A leucine on one strand of the target, flanked by tyrosines, lies in the middle of this binding site. The target is the ABM domain-containing protein of Clavispora lusitaniae, and the binder is an antibody Fv.

Target sequence: MPPFTPYYAVVFVSKMNDLSDEDAKEYEELATRMSDLATTQSGYLGVDSVRDESKKGITVSYWADLDSIRHWKLNSDHTMARNQRARFYSYCSTKITKVERAYDFSN

Starting design: VH: QVQLVQSGAEVKKPGSSVKVSCKASGYDVSKIIINWVRQAPGQGLEWMGRIVFIPNRTDYNGKFKGRVTITADKSTSTAYMELSSLRSEDTAVYYCARALTREHYFDYWGQGTLVTVSS VL: DIVMTQTPLSLPVTPGEPASISCRSSKSFTKYQTVPLVYWYLQKPGQSPQLLIYQVSNRASGVPDRFSGSGSGTDFTLKISRVEAEDVGVYYCAQLYKLRVTFGGGTKVEIK

Modelled complex:
Amino acid sequence: MPPFTPYYAVVFVSKMNDLSDEDAKEYEELATRMSDLATTQSGYLGVDSVRDESKKGITVSYWADLDSIRHWKLNSDHTMARNQRARFYSYCSTKITKVERAYDFSN
Amino acid sequence: QVQLVQSGAEVKKPGSSVKVSCKASGYDVSKIIINWVRQAPGQGLEWMGRIVFIPNRTDYNGKFKGRVTITADKSTSTAYMELSSLRSEDTAVYYCARALTREHYFDYWGQGTLVTVSS
Amino acid sequence: DIVMTQTPLSLPVTPGEPASISCRSSKSFTKYQTVPLVYWYLQKPGQSPQLLIYQVSNRASGVPDRFSGSGSGTDFTLKISRVEAEDVGVYYCAQLYKLRVTFGGGTKVEIK
């Protein structure tokens, strides 16, 4: 059995503000740009994301190494520039985690 | 030396399935992404999908609509591509190609596997 | 879906002369990519494809300097400054977007 190679998961938890139609449209465009930019980054391995009717969202992105996350964070900060997070989110949290074990099942 | 060695040619009937293997050697498979690309006779290259060994994640060309399944066996450093519900237009050479997790280009290609679908 | 359109489809050349192959993407990704993820591959007769150029203009290891790539936006070009007999084959451009790779239709380069 080959040894498990650790990789990283960035966990982003957020709650959205009640957005006007204009802000909601702008958010969708910005989120799409950020998602597309992420898929081109060195070390990007994938993403899982959900948001429910209460406007709570959880996004987990997967990365090969910490340097890749750092470069992505710099790009995402520039893309979501300045205080735009407060326009869209009432709360957000980012946790950078190391995956030490993983178990998968699919049918 | 990095090598991608594929399983041999196959002749299949319409409606059946084929599973092509691609063994990666000479590199740490935890750092690679195996892509599958096919080429029908006299035609160009068509990307089918990819697998990242660690984490074990796949991405597919939606054109195949669930007919393709890509898997990996880390213990043998081997990726597999299974294409189901075969049709005559699936006759092609199937290639595996390596990308590193930090790079997106295909720097090493397997020798190709001819799959012929005929009645 | 992204379409990569290559021209010409066939390119007969005289050895020693330059050659130029164009590749046009149906969509520009400059908003989404700091460097365009455009690649060039060569498939010599009877062989698997091989990488020539990555990220528009960077030559892969072992690729002669007579090969050069350029472009931006939707328009990309591969040039061969002086074609040699070993350069025959089908050239493919490719672009990465949303983890998907899209190839151009190919340009067959052959000696007159």

All structures and binding outcomes here are computed, not measured. Binder residues carry H: for the heavy chain or L: for the light chain, and target residues have no prefix. Numbering is sequential along each chain and follows no antibody scheme.

That leucine is L45. At the start, CDR-H2 covers it along with Y7 and Y62, CDR-H3 follows the loop at S42 and G43, and the light chain meets the helix bearing R33, D36 and T40.

## Round 1: H:R57D

Owing to H:R57D, the complex is predicted to weaken relative to the starting design. In CDR-H2, H:R57 lies against G46 and Y62, hydrogen-bonds to the V47 backbone and forms a salt bridge with D48. The aspartate variant cannot be placed reliably on the target. A short, negative side chain probably loses that reach and repels D48, and the arginine stays.

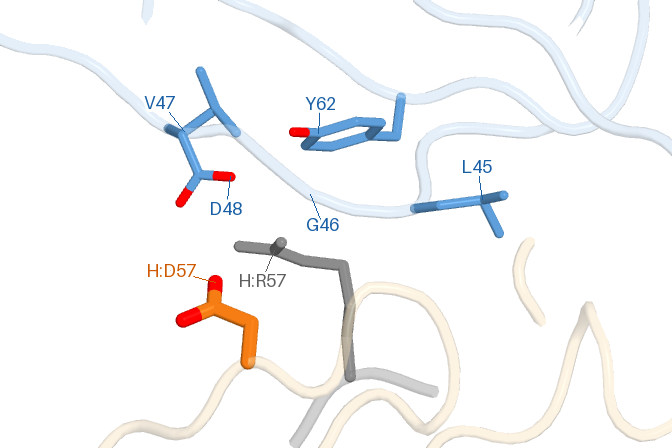
H:R57D near V47, D48 and Y62, with the old side chain in gray, the new one in orange and target residues in blue. Here and below, any dashes link polar atoms that lie close in one sampled model; the text counts only contacts that most of the models share.

## Round 2: H:S30N/H:I54V/L:L99R

The H:S30N/H:I54V/L:L99R mutant looks like a step backward in predicted binding. In the starting design, H:S30 touches T5, H:I54 rests on Y7, and L:L99 sits against T39 and Y44. The mutant has no dependable modelled arrangement. Trimming one hydrophobic side chain and replacing another with a charged one may cost packing, but no single change can be blamed. None is kept.

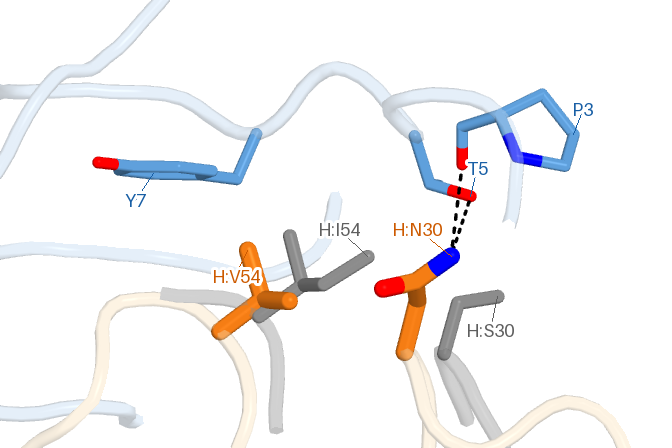
H:I54V and H:S30N with target residues P3, T5 and Y7.

## Round 3: L:Q33L

The L:Q33L change is neutral for predicted binding. Glutamine and leucine both lean on T40 from CDR-L1, which suggests that this contact does not need an amide. Elsewhere, H:H104 gains packing against T40, while L:K98 loses its salt bridge with D36. The starting design remains the best so far.

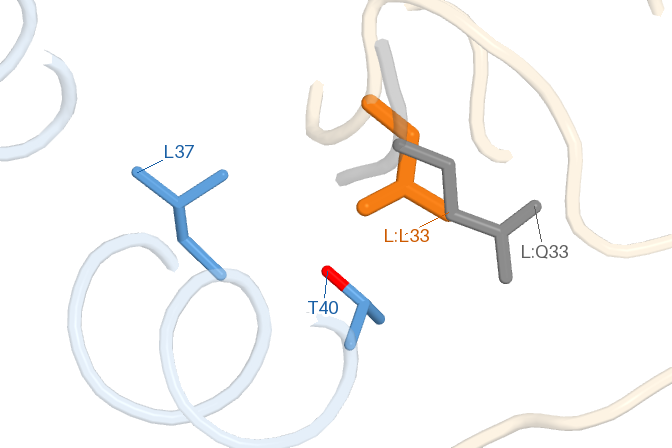
L:Q33L beside target residues L37 and T40.

## Round 4: H:P55I

Following H:P55I, modelled binding to the target is enhanced. Like the proline, the isoleucine in CDR-H2 contacts Y7, L45 and Y62, but its larger side chain may cover this hydrophobic patch better. H:V52 now reaches L45 too, and H:R50 hydrogen-bonds to the L45 backbone. The gain comes although H:R57 leaves Y62, and D36 loses its hydrogen bond from L:Y97 and its packing with L:K98. H:I55 is carried forward.

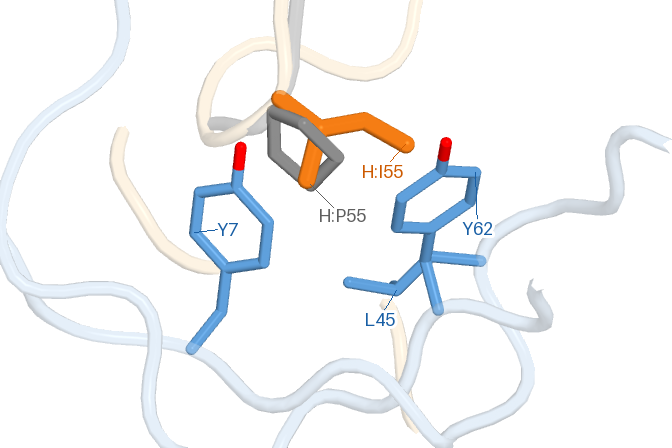
H:P55I with target residues Y7, L45 and Y62.

## Round 5: H:I55L

The predicted outcome for H:I55L, compared with the best design so far, is a wash. Leucine is the same size as isoleucine and also meets Y7, L45 and Y62, so the position of the branch seems to matter little. Hydrogen bonds appear from H:S30 to T5 and from L:Y97 to D36, while the one from H:R50 to L45 goes. H:I55 stays.

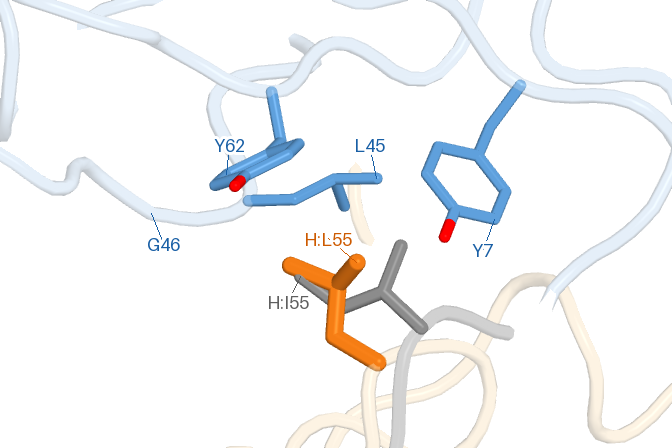
H:I55L among target residues Y7, L45, G46 and Y62.

## Round 6: L:Y32N

With L:Y32N, the complex is expected to hold about as well as before. The CDR-L1 tyrosine lies against R33, whereas the smaller asparagine only grazes R33, D36 and L37. H:R50 also loses its bond to the L45 backbone. Neither lost contact appears to contribute much, and the change is not kept.

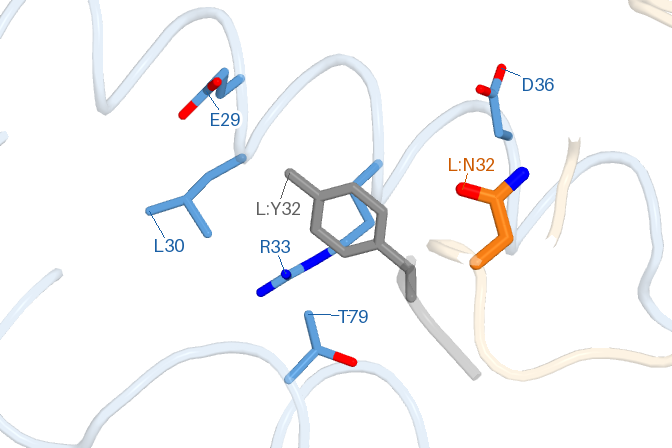
L:Y32N near target residues L30, R33 and D36.

## Round 7: H:I55M

The H:I55M mutant looks like an improvement in computed binding. Methionine touches Y7, L45 and Y62 just as isoleucine does, so the contacts alone do not explain the gain. Its longer, flexible side chain may settle more closely into the patch, and sulfur often interacts favorably with aromatic rings. This becomes the best design so far.

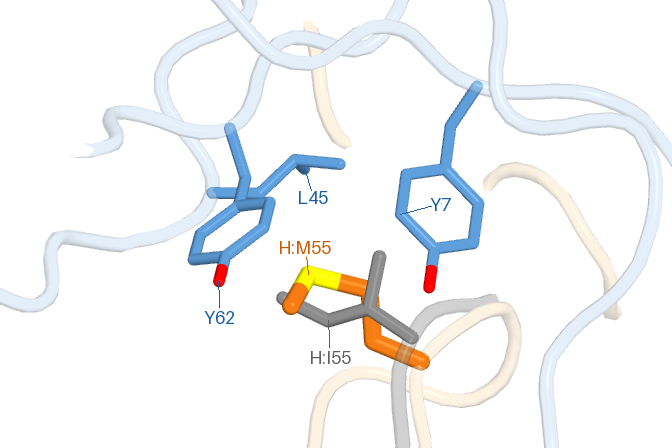
H:I55M with target residues Y7, L45 and Y62.

## Round 8: L:Y32E

The L:Y32E change makes little difference to predicted binding. In the best design so far, the tyrosine only brushes R33 and L37, and glutamate makes no lasting contact with the target. An acid could in principle pair with R33, but no such salt bridge appears. The tyrosine is retained.

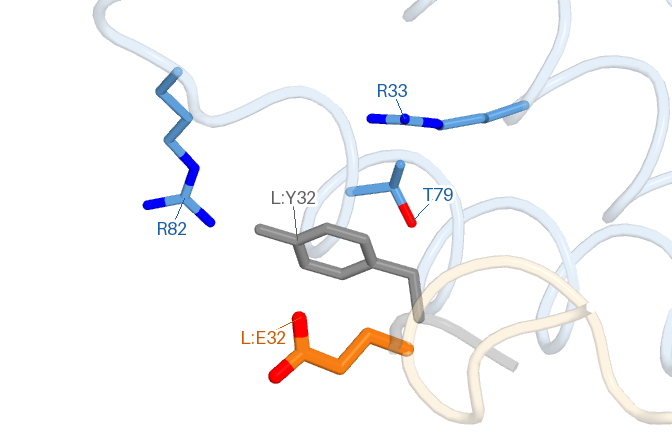
L:Y32E with target residues R33, T79 and R82.

## Round 9: H:S30L/H:R50A/L:Y97L

Following H:S30L/H:R50A/L:Y97L, modelled binding is essentially unaltered. H:L30 touches T5 as serine does. H:A50 gives up the hydrogen bond to the L45 backbone, and L:L97 trades the tyrosine's packing and hydrogen bond with D36 for a faint touch on D36 and T39.

Meanwhile, L:Y32 hydrogen-bonds to D36, L:K98 meets T39 and L:L99 reaches L45. These new contacts may offset the losses, or the lost bonds may be worth little. The changes are set aside.

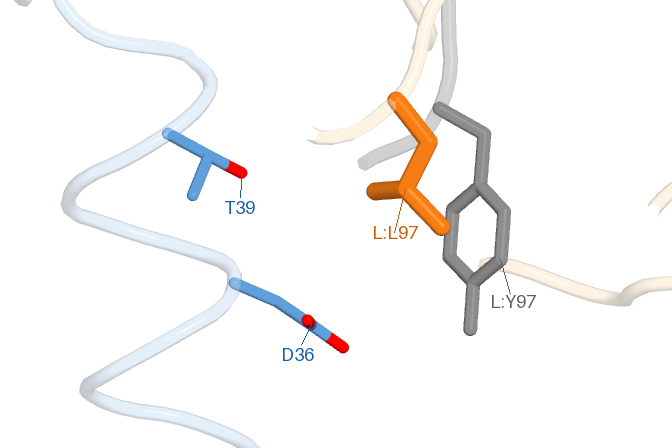
L:Y97L beside target residues D36 and T39.

## Round 10: H:S30N

The computed outcome for H:S30N, against the best design so far, is a gain. In CDR-H1, asparagine keeps the packing on T5 and adds a hydrogen bond to it, plausibly because its amide reaches farther than the serine hydroxyl. H:N30 is carried forward. The result also hints that the other changes in round 2 caused that loss, although the surrounding design now differs.

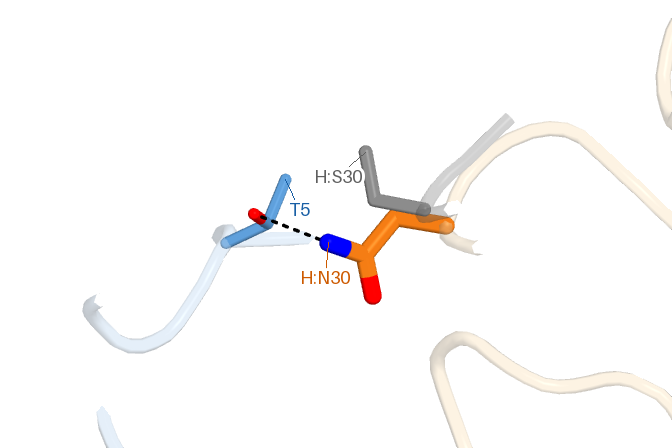
H:S30N next to target residue T5.

## Round 11: H:M55P

Owing to H:M55P, the complex is predicted to weaken sharply. The change removes the methionine from Y7, L45 and Y62, and no trustworthy bound arrangement emerges. Proline does contact this patch in the starting design, so it is not simply unable to fit, but its short, rigid ring probably covers the surface less well. H:M55 stays.

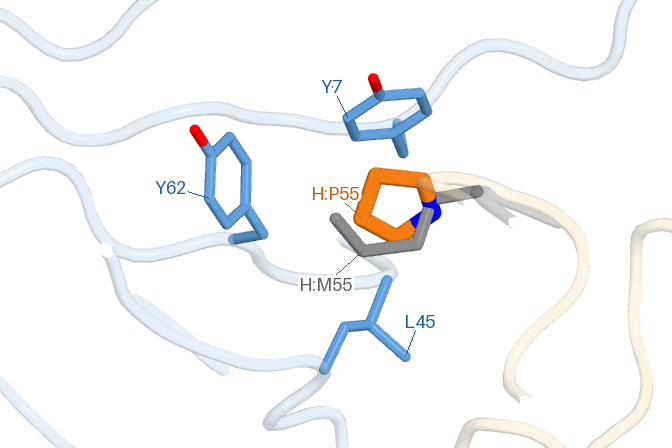
H:M55P with target residues Y7, L45 and Y62.

## Round 12: L:K98N

The L:K98N mutant looks like a wash in the predictions. By now this CDR-L3 lysine only skims D36 and T39, without its original salt bridge, and asparagine keeps just a marginal contact with T39. There seems to be little here to lose, and the change is not adopted.

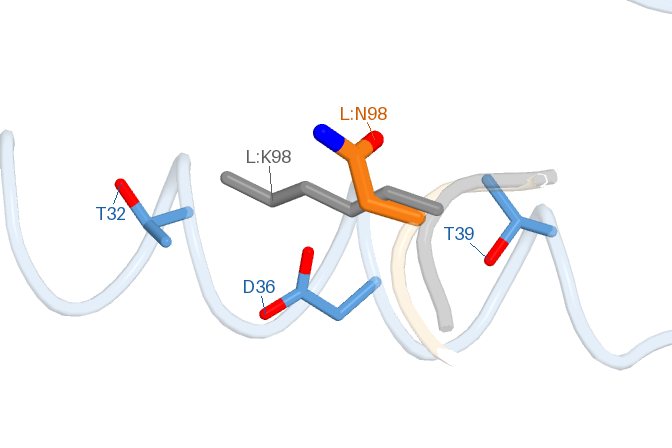
L:K98N near target residues T32, D36 and T39.

## Round 13: H:H104D

The H:H104D change hurts predicted binding. The CDR-H3 histidine rests on T40 and hydrogen-bonds to the backbone of T40 and Q41. Aspartate keeps the packing but loses the bonds, likely because a carboxylate cannot donate to backbone carbonyls. H:R102 also exchanges its backbone hydrogen bond to S42 for simple packing. New contacts from H:I54 to L45 and from L:Y32 to E26 do not make up the difference, so the histidine stays.

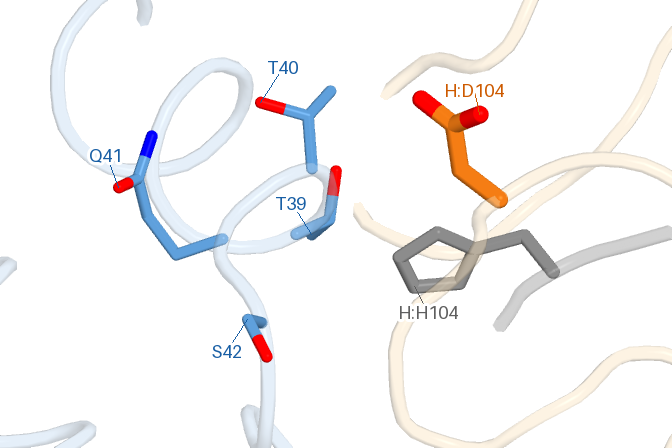
H:H104D with target residues T39, T40, Q41 and S42.

## Round 14: H:T101V/L:Y97H/L:K98R

Following H:T101V/L:Y97H/L:K98R, computed binding is enhanced. H:V101 preserves the backbone hydrogen bond with G43 and the packing on L45, with a methyl replacing the threonine hydroxyl. L:H97 loses the tyrosine's hydrogen bond and scarcely reaches D36, while L:R98, unlike the loosely placed lysine, lies against D36 and forms a salt bridge.

Elsewhere, H:I54 gains contact with L45 and L:L99 with T39, and H:R50 loses its bond to L45. A less polar neighbor for L45 and the restored charge pair are both plausible causes, but their effects cannot be separated. All three changes are carried forward.

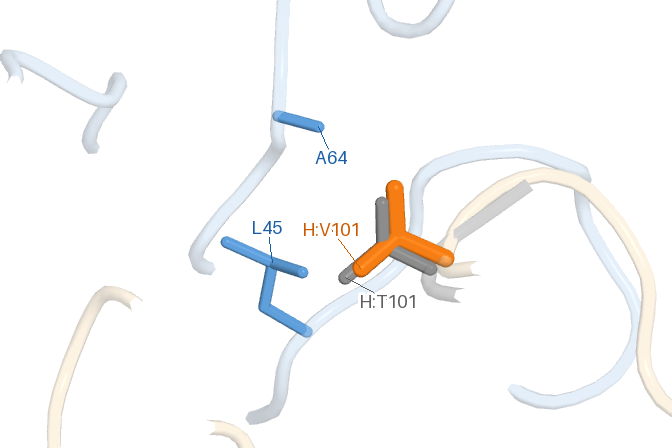
H:T101V beside target residues L45 and A64.

## Round 15: H:R102N

The predicted outcome for H:R102N, relative to the best design so far, is a wash. Asparagine keeps the bond from the CDR-H3 backbone to S42 and replaces the D65 salt bridge with a side-chain hydrogen bond to S42. L:Q33 also gains contact with T40. The exchange appears roughly even, and the arginine is retained.

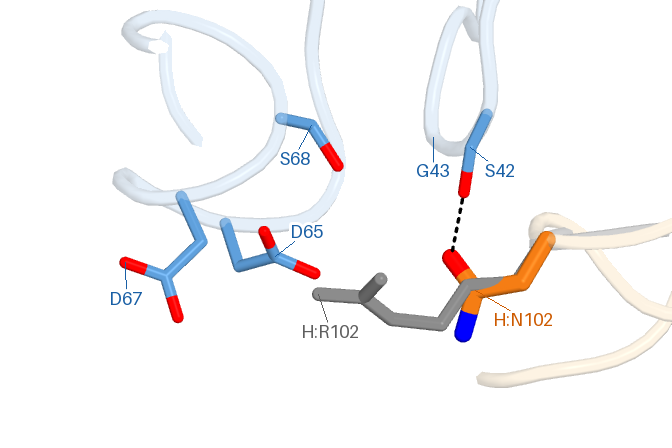
H:R102N with target residues S42, G43, D65 and S68.

## The final design

The best design overall comes from round 14 and differs from the start by H:S30N/H:P55M/H:T101V/L:Y97H/L:K98R. It is predicted to bind far better than the starting design, with moderate confidence in the modelled interface.

Final design: VH: QVQLVQSGAEVKKPGSSVKVSCKASGYDVNKIIINWVRQAPGQGLEWMGRIVFIMNRTDYNGKFKGRVTITADKSTSTAYMELSSLRSEDTAVYYCARALVREHYFDYWGQGTLVTVSS VL: DIVMTQTPLSLPVTPGEPASISCRSSKSFTKYQTVPLVYWYLQKPGQSPQLLIYQVSNRASGVPDRFSGSGSGTDFTLKISRVEAEDVGVYYCAQLHRLRVTFGGGTKVEIK

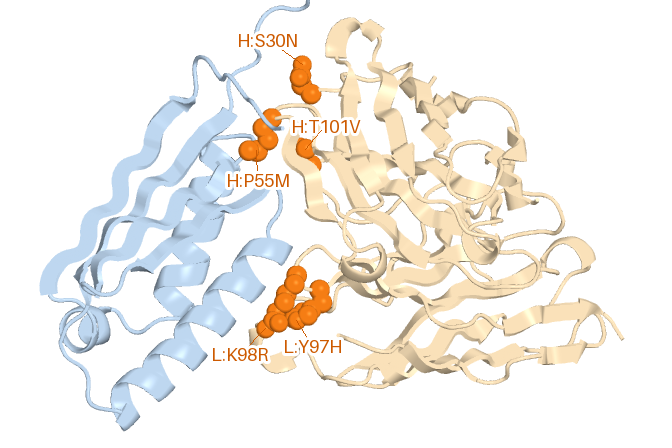
The whole final complex, with the target in pale blue, the binder in pale orange and side chains that differ from the start as orange spheres.

## What this target wants from a binder

The predictions favor hydrophobic cover over Y7, L45 and Y62. At H:55, methionine does best, isoleucine and leucine come next, and proline trails. H:V52, H:I54 and H:V101 complete that cover, though none is tested alone.

Around this patch, they favor hydrogen-bond donors and positive charges facing the target's acids: arginine at H:57 for D48 and the V47 backbone, histidine at H:104 for the T40 backbone, and asparagine at H:30 for T5. Arginine at L:98, facing D36, is supported only as part of a combined change. L:32, L:33 and H:102 tolerate the replacements tried without gaining from them.

The predictions argue against aspartate at H:57 or H:104 and proline at H:55. Less certainly, they also argue against shortening H:I54 while putting arginine in place of L:L99.